The starting design is a nanobody that sits against a short helix and the neighbouring strands of a bacterial pleckstrin homology domain-containing protein from Paenibacillus.

Target: MSVQVILENHEVVLKITGWTALASLRKEIKIPYASIKNVQTGNFDFPWGAVKRAGISVPYGYKAGNFLHKGQKYFLSFHDSTQVVMLDLKDSEFDKVVIQSQAPEELVDLISKNCSYL

Starting nanobody: QVKLEESGGGLVQAGRSLRLSCAASEHISSFLGMGWFRQAPGKERESVAVILIYSGDTSYADSVKGRFTISRDNAKKTLYLQMNSLKPEDTAVYYCAAGRRSPPFELSWGQGTQVTVSS

Structure prediction before any mutation:
């Protein structure tokens, strides 16, 4: 798994390893709970025309790295778009974060509990 | 199973250059991307440079941008990292890594080569 999610007192910390670290040139991303506008699971539709900033896209739906689409900055790490957690952010270097999870509903619940205004 | 073997590391004075090589046991065209990581003592391994094999696109960590250049020679099955204007902060073990196009999307790693930059 290329992204490990760690829930700290005031922020979500994404520890980035493996393929995603190579593709994104990052080892971690810190997301204050206050920056999270929405968290959900479900199908993520990869936007056509997304411009890679430091990322990899393959025909079978694998996405990893930093992407730009219509002024929106994405961090993506998944190979199954139906098993992801999606974060909409404000006041962050990314507008959207989409990461693979083995238990996306449970992860959404955990993150939501730390975001009192969601 | 692919084998990656790094070479070209050593002790070098700050401001000087080194070129690292990574020999692969198979054609580089079998990979989606390749790159270099480094790990300084007591620090987490970090990505330094990546090349996407299909497009030839490259990207660099901010700390090395403008000083390091990643390249490949497909005929020689070799990935390179040209490191110019070296700084003591570049001291680390440098690892070559390669990723395939299909699951499980794990990286293959070399054993690493030590680069030591003295002031």
């Amino acid at each position: 798994m290329s992204v490990q999610v760690i829930l700290e007192n005031h922020e979500v910390v994404l520890k980035i390893t493996g393929w995603t670290a190579l593709a994104s040139l990052r080892k971690e991303i810190k997301i204050p709970y206050a920056s999270i506008k929405n968290v959900q699971t479900g199908n993520f539709d990869f936007p056509w025309g997304a411009v890679k900033r430091a990322g990899i896209s393959v025909p079978y739906g694998y996405k990893a790295g930093n992407f730009l689409h219509k002024g929106q900055k994405y961090f993506l790490s998944f190979h199954d778009s139906t098993q992801v957690v999606m974060l909409d952010l404000k006041d962050s270097e990314f507008d959207k974060v989409v990461i693979q999870s083995q238990a996306p509903e449970e992860l959404v619940d955990l993150i939501s509990k730390n975001c009192s205004y969601l | 199973q692919v084998k990656l073997e790094e070479s070209g590391g050593g002790l070098v004075q700050a401001g000087r250059s080194l070129r690292l090589s990574c020999a692969a046991s198979e054609h580089i065209s079998s990979f989606l991307g390749m790159g270099w990581f480094r790990q300084a003592p007591g620090k987490e391994r970090e990505s330094v440079a990546v090349i996407l094999i299909y497009s030839g696109d490259t990207s660099y960590a901010d700390s090395v941008k403008g000083r390091f250049t990643i390249s490949r020679d497909n005929a020689k099955k070799t990935l390179y990292l040209q490191m110019n204007s070296l700084k003591p902060e570049d001291t680390a073990v440098y690892y070559c890594a390669a990723g395939r196009r299909s699951p499980p999307f794990e990286l293959s790693w070399g054993q690493g080569t030590q680069v030591t930059v003295s002031s």

Residues are numbered sequentially, not by an antibody scheme. The nanobody's Leu32, Phe37, Val50 and Leu107 gather around the helix's Trp19 and Leu22, while its Glu44 and Asp57 form salt bridges with target Lys15 and Lys52. All structures and effects here come from computation, not from experiments. Each variant changes the nanobody and is compared with the baseline, the best design so far.

## Positions 33 and 59

What does G33L+S59Y do? Gly33 in CDR1 only grazes target Trp19, and Ser59 in CDR2 brushes target Leu25 and Ala54. The pair is predicted to boost binding and becomes the baseline. Leu33 packs against target Trp19, Leu22 and Ile56, and Tyr59 against Ala54. Both probably cover underused hydrophobic surface.

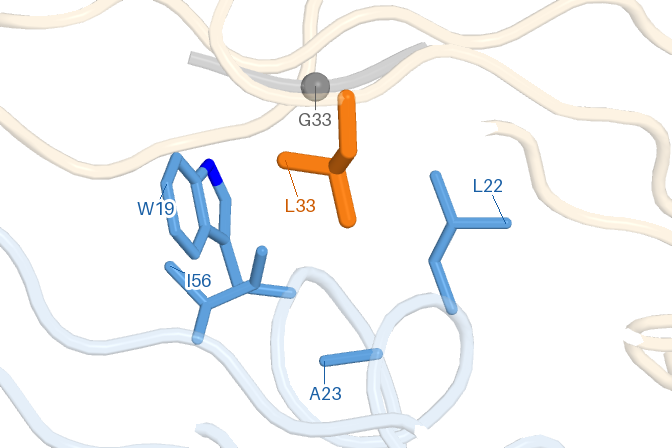
G33L, with the old residue in gray, the new one in orange, and target Trp19, Leu22, Ala23 and Ile56 in blue. Throughout, dashed lines are the polar contacts of just the one model drawn; the text goes by what most predictions agree on, which may be fewer bonds.

## Positions 35 and 100

How does G35D+R100E fare? Gly35 in CDR1 lightly touches target Leu22, as Arg100 in CDR3 does Trp19. Predicted binding diminishes sharply, and no reliable complex emerges. Placing acids beside these hydrophobic residues may cost them their hydration without offering a partner.

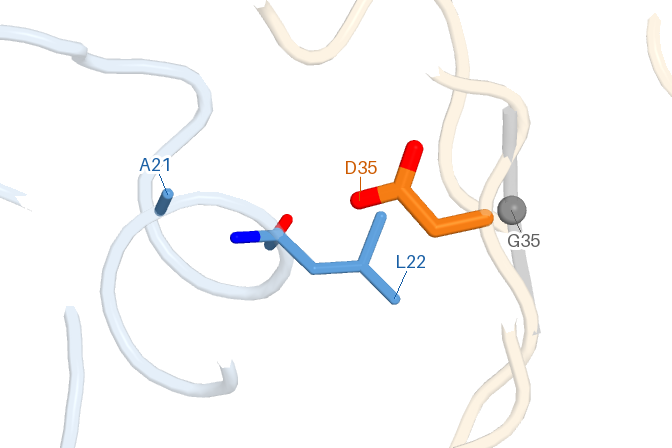
G35D overlaid on the baseline's pose, near target Ala21 and Leu22.

## Positions 33 and 99

What about L33Y+G99I? Leu33 rests on target Trp19, Leu22 and Ile56, while Gly99 in CDR3 skims Trp19. This variant is predicted to diminish binding greatly. Its placement is uncertain, perhaps because two larger residues crowd the same tryptophan.

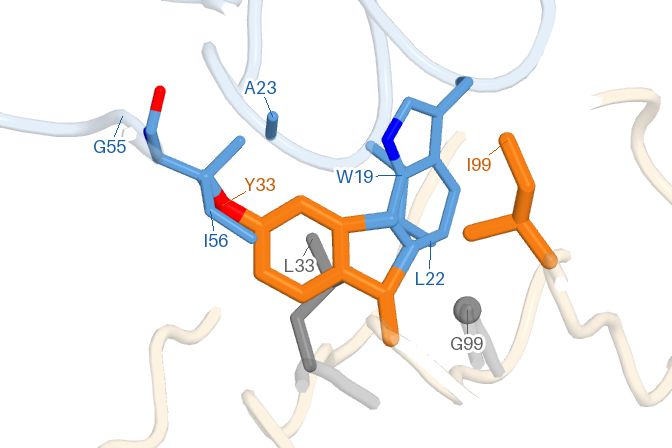
L33Y+G99I beside target Trp19, Leu22, Ala23 and Ile56.

## Positions 50 and 107

How does the helix take V50L+L107Y? Val50 in CDR2 contacts target Leu22 and Leu25, and Leu107 in CDR3 covers Gly18, Trp19 and Leu22. A large drop in binding is predicted, with no dependable pose. Either substitution could upset the fit around Leu22.

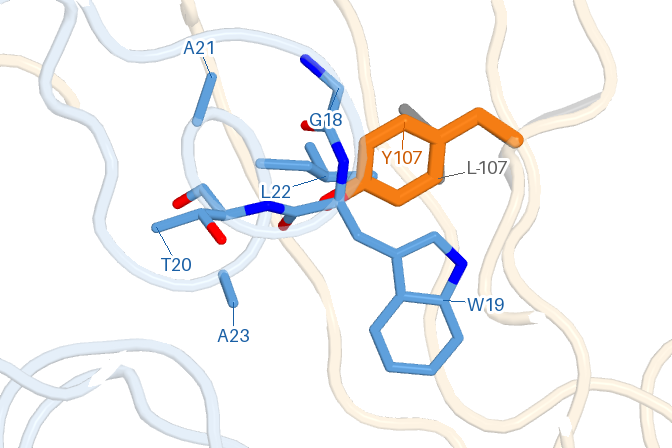
L107Y overlaid on the baseline's pose, by target Gly18, Trp19 and Leu22.

## Positions 35 and 105

What follows from G35Y+F105V? Gly35 just reaches target Leu22, while Phe105 in CDR3 lies against Trp19, Val58, Tyr60 and Tyr62. Binding is predicted to diminish steeply, and the nanobody finds no convincing placement. Position 35 may lack room for a side chain, or valine may be too short at 105.

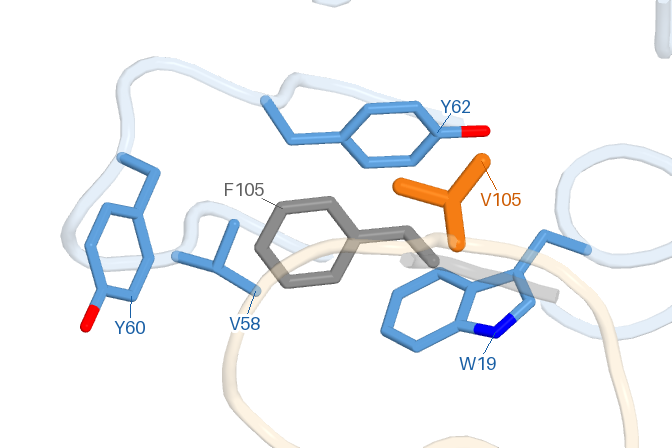
F105V overlaid on the baseline's pose, among target Trp19, Val58, Tyr60 and Tyr62.

## Positions 102 and 105

What happens with S102Y+F105L? In CDR3, Ser102 grazes target Tyr60, and Phe105 holds its largely aromatic patch. The model predicts a boost in binding, making this the baseline. Leu105 meets target Met1 and Tyr62, Tyr102 has no lasting contact, and the nanobody loses packing on target Val58 and Tyr60. These contacts do not explain the gain.

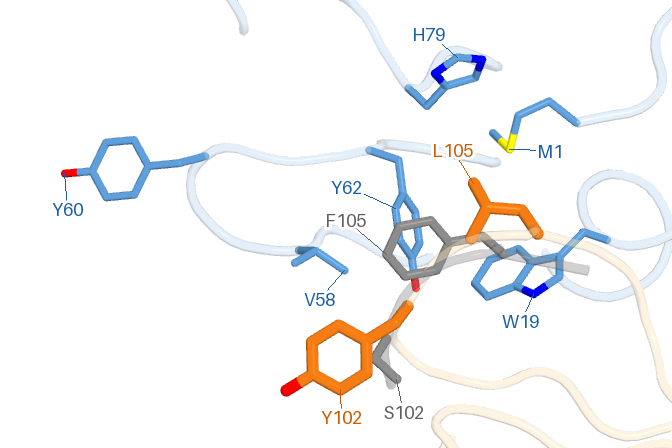
F105L+S102Y near target Met1, Trp19, Tyr60 and Tyr62.

## Positions 59 and 100

What is the effect of Y59N+R100Q? In this baseline, Tyr59 lies on target Arg53 and Ala54, and Arg100 makes a backbone hydrogen bond to target Tyr62. Together they are predicted to diminish binding. Asn59 touches target Leu25 instead, and Gln100 only brushes Trp19. Losing the ring's coverage and the hydrogen bond may outweigh contacts gained elsewhere.

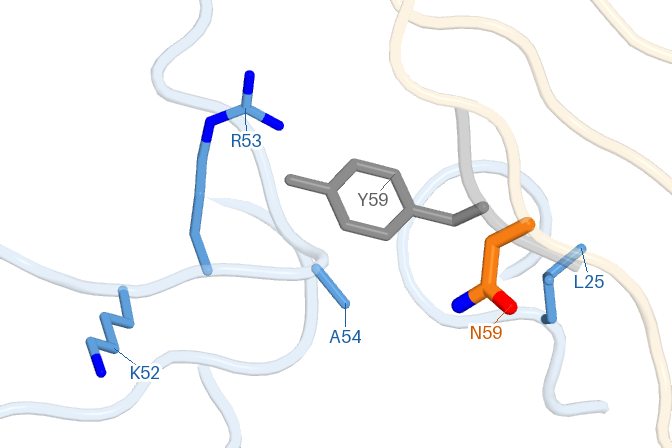
Y59N beside target Leu25, Arg53 and Ala54.

## Positions 50 and 52

How does CDR2 respond to V50Y+L52H? Val50 contacts target Leu22 and Leu25, and Leu52 contacts target Ile56. Predicted binding is essentially unchanged, so the baseline stays. Tyr50 keeps the packing and hydrogen bonds to the target backbone at Ala23 and Gly55. His52 also bonds to Gly55 and packs on target Lys52 and Ile56. Losses elsewhere, including a salt bridge from the nanobody's Glu46 to target Lys27, may offset these gains.

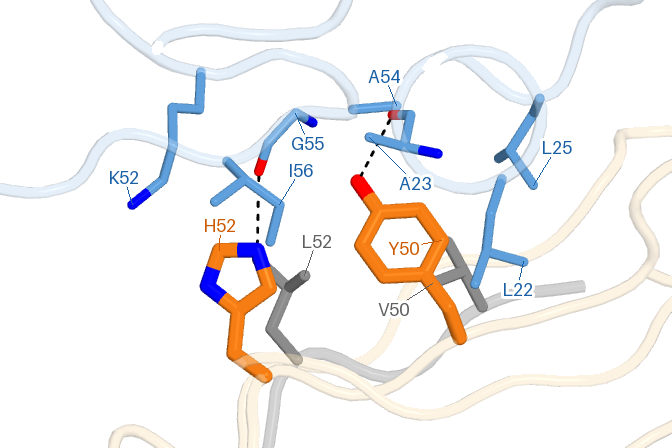
V50Y+L52H with target Leu22, Ala23, Gly55 and Ile56.

## Positions 105 and 106

Where does L105K+E106P lead? Leu105 touches target Met1 and Tyr62, while Glu106 hardly reaches Trp19. The prediction is diminished binding. Lys105 trades that packing for a backbone hydrogen bond to target Trp19, and Pro106 remains peripheral. A charge may suit this patch poorly, or proline may constrain the loop.

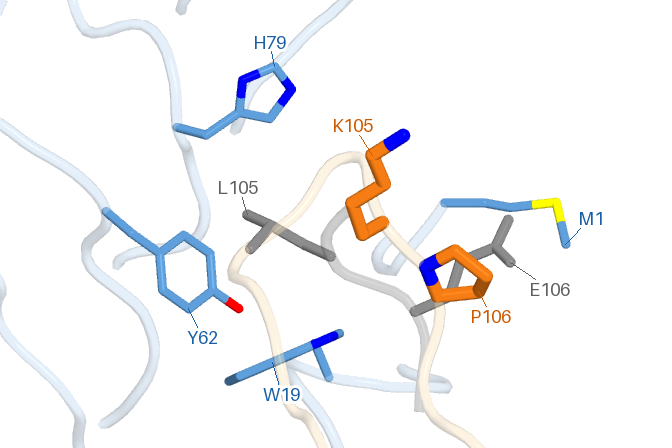
L105K+E106P near target Met1, Trp19 and Tyr62.

## Positions 50 and 99

What comes of V50L+G99L? Val50 sits on target Leu22 and Leu25, and Gly99 skims Trp19. Modelled binding diminishes drastically, leaving no trustworthy pose. Since position 50 accepted tyrosine alongside L52H, size alone there is an unlikely cause. Leucine's shape, or crowding at 99, is more plausible.

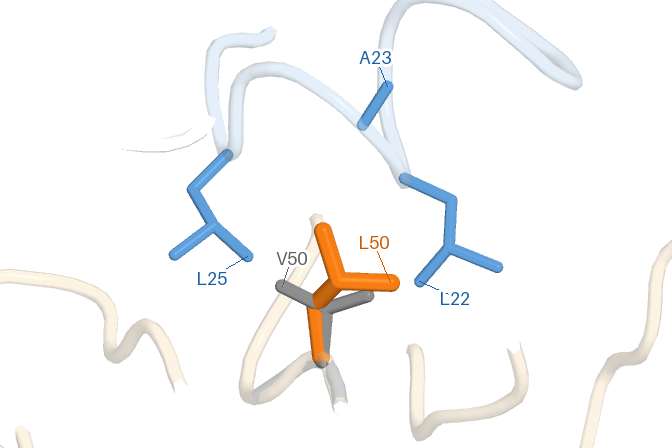
V50L overlaid on the baseline's pose, by target Leu22, Ala23 and Leu25.

## Positions 59 and 105

What does Y59W+L105M bring? Tyr59 covers target Arg53 and Ala54, and Leu105 meets Met1 and Tyr62. These substitutions are predicted to boost binding, and both join the baseline. Trp59 extends across target Lys52 as well, while Met105 settles against Trp19, Ser77, Phe78 and His79. The wider ring probably covers more strand, and flexible methionine may fit where stiffer side chains cannot.

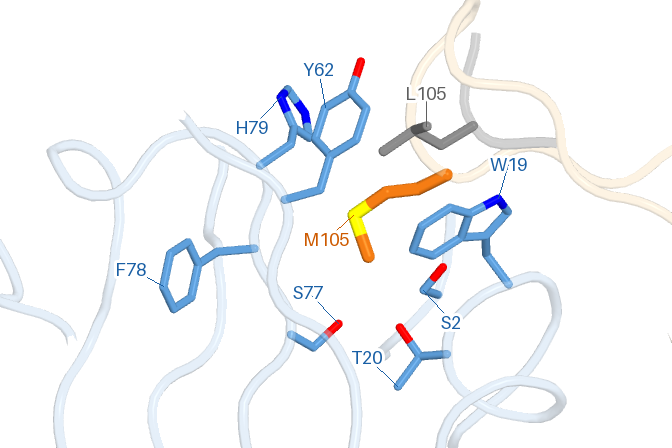
L105M among target Trp19, Ser77, Phe78 and His79.

## Positions 102 and 106

How much does Y102E+E106P matter? Tyr102 and Glu106 make only glancing contact, with target Tyr62 and Trp19 respectively. Binding is predicted to diminish. Neither new residue engages the target steadily, and the salt bridge from Asp57 to target Lys52 disappears. A reshaped CDR3 may shift the whole nanobody.

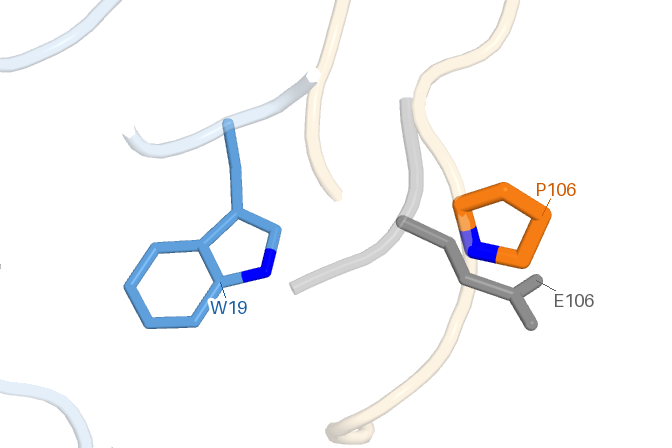
E106P near target Trp19.

## Positions 59 and 105 again

What if W59S+M105F restores two starting residues? Trp59 spans target Lys52 to Ala54, and Met105 contacts Trp19 and Ser77 to His79. The reversal diminishes predicted binding. Ser59 barely reaches target Leu25, Phe105 returns to Trp19, Val58 and Tyr62, and Asp57 loses its salt bridge. The tryptophan may help hold CDR2 against the strand.

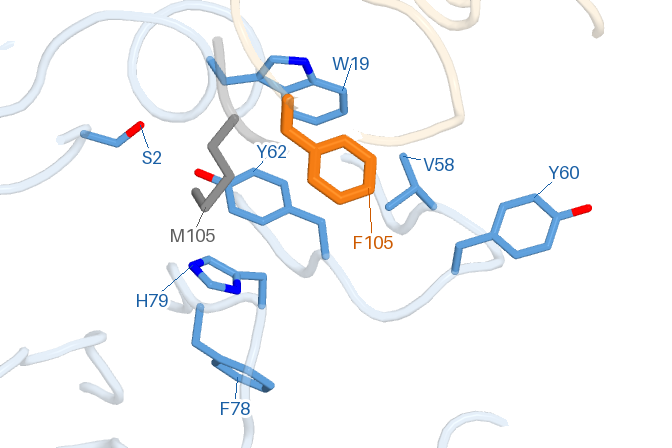
M105F with target Trp19, Val58, Tyr62 and His79.

## Positions 33 and 105

And what of L33G+M105F? Leu33 now packs on target Trp19, Leu22 and Ala23, and Met105 also contacts Trp19. Binding is predicted to diminish severely, with no well-defined complex. The preceding variant kept a pose with Phe105, which suggests that Leu33 matters, though position 59 differs too.

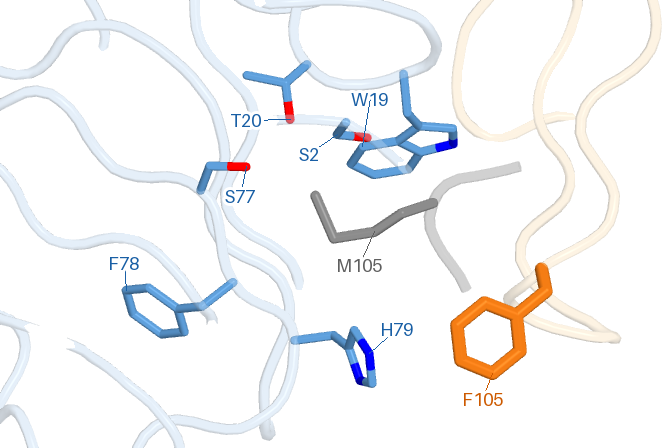
M105F overlaid on the baseline's pose, near target Trp19, Phe78 and His79.

## Positions 52 and 57

What does L52Y+D57A do to CDR2? Leu52 packs on target Lys52 and Ile56, and Asp57 pairs with that lysine. The computed effect is greatly diminished binding. Tyr52 retains only Ile56, and Ala57 makes no steady contact. Losing both holds on the lysine is a likely reason.

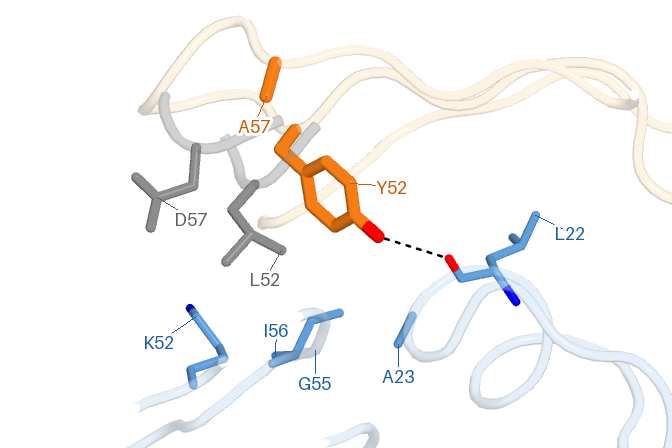
L52Y+D57A beside target Lys52, Gly55 and Ile56.

## Positions 104 and 107

How does CDR3 handle P104L+L107P? Pro104 touches target Tyr62 and His79, and Leu107 lies on Gly18, Trp19 and Leu22. The pair is predicted to diminish binding markedly, and the docking is unresolved. Moving a proline may distort the loop while removing leucine's grip on the helix.

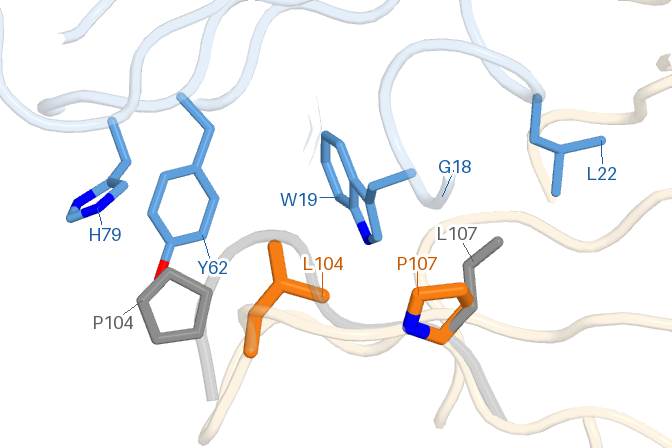
P104L+L107P overlaid on the baseline's pose, by target Trp19, Leu22, Tyr62 and His79.

## Positions 52 and 106

What results from L52G+E106Y? Leu52 contacts target Lys52 and Ile56, while Glu106 grazes Trp19. Predicted binding diminishes heavily, without a credible pose. Glycine presumably leaves a gap over Ile56, though Tyr106 could also disturb CDR3.

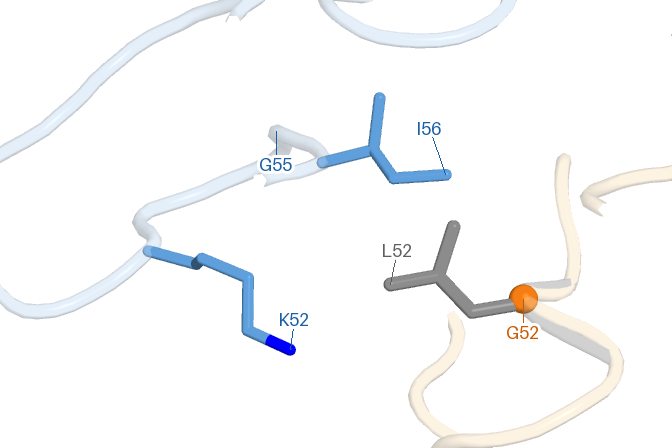
L52G near target Lys52, Gly55 and Ile56.

## What the target wants

The best design carries G33L+S59W+S102Y+F105M relative to the start. It is predicted to bind far better, with a confidently modelled interface.

Final nanobody: QVKLEESGGGLVQAGRSLRLSCAASEHISSFLLMGWFRQAPGKERESVAVILIYSGDTWYADSVKGRFTISRDNAKKTLYLQMNSLKPEDTAVYYCAAGRRYPPMELSWGQGTQVTVSS

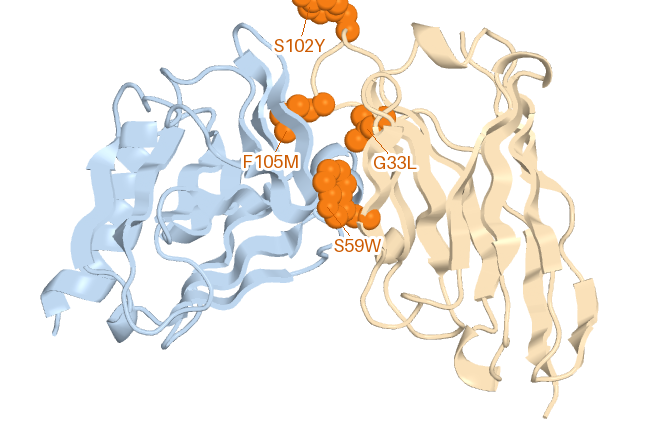
The final complex, with the target in pale blue, the nanobody in pale orange and the changed side chains as orange spheres.

The predictions favor hydrophobic packing around the target's Trp19 and Leu22, supplied by the nanobody's Leu32, Leu33, Phe37, Val50 and Leu107. They also favor a broad aromatic ring at nanobody position 59, over target Lys52 to Ala54, and a flexible nonpolar side chain at 105, reaching target Phe78 and His79. Nanobody position 52 appears to need a side chain covering target Ile56. Around this core, the acidic Glu44, Glu46 and Asp57 pair with target Lys15, Lys27 and Lys52.

Because substitutions came in pairs, individual blame is uncertain. Still, the predictions argue against replacing the nanobody's Gly35, Gly99 or Leu107, against leucine at 50 or proline at 106, and against small polar residues at 59.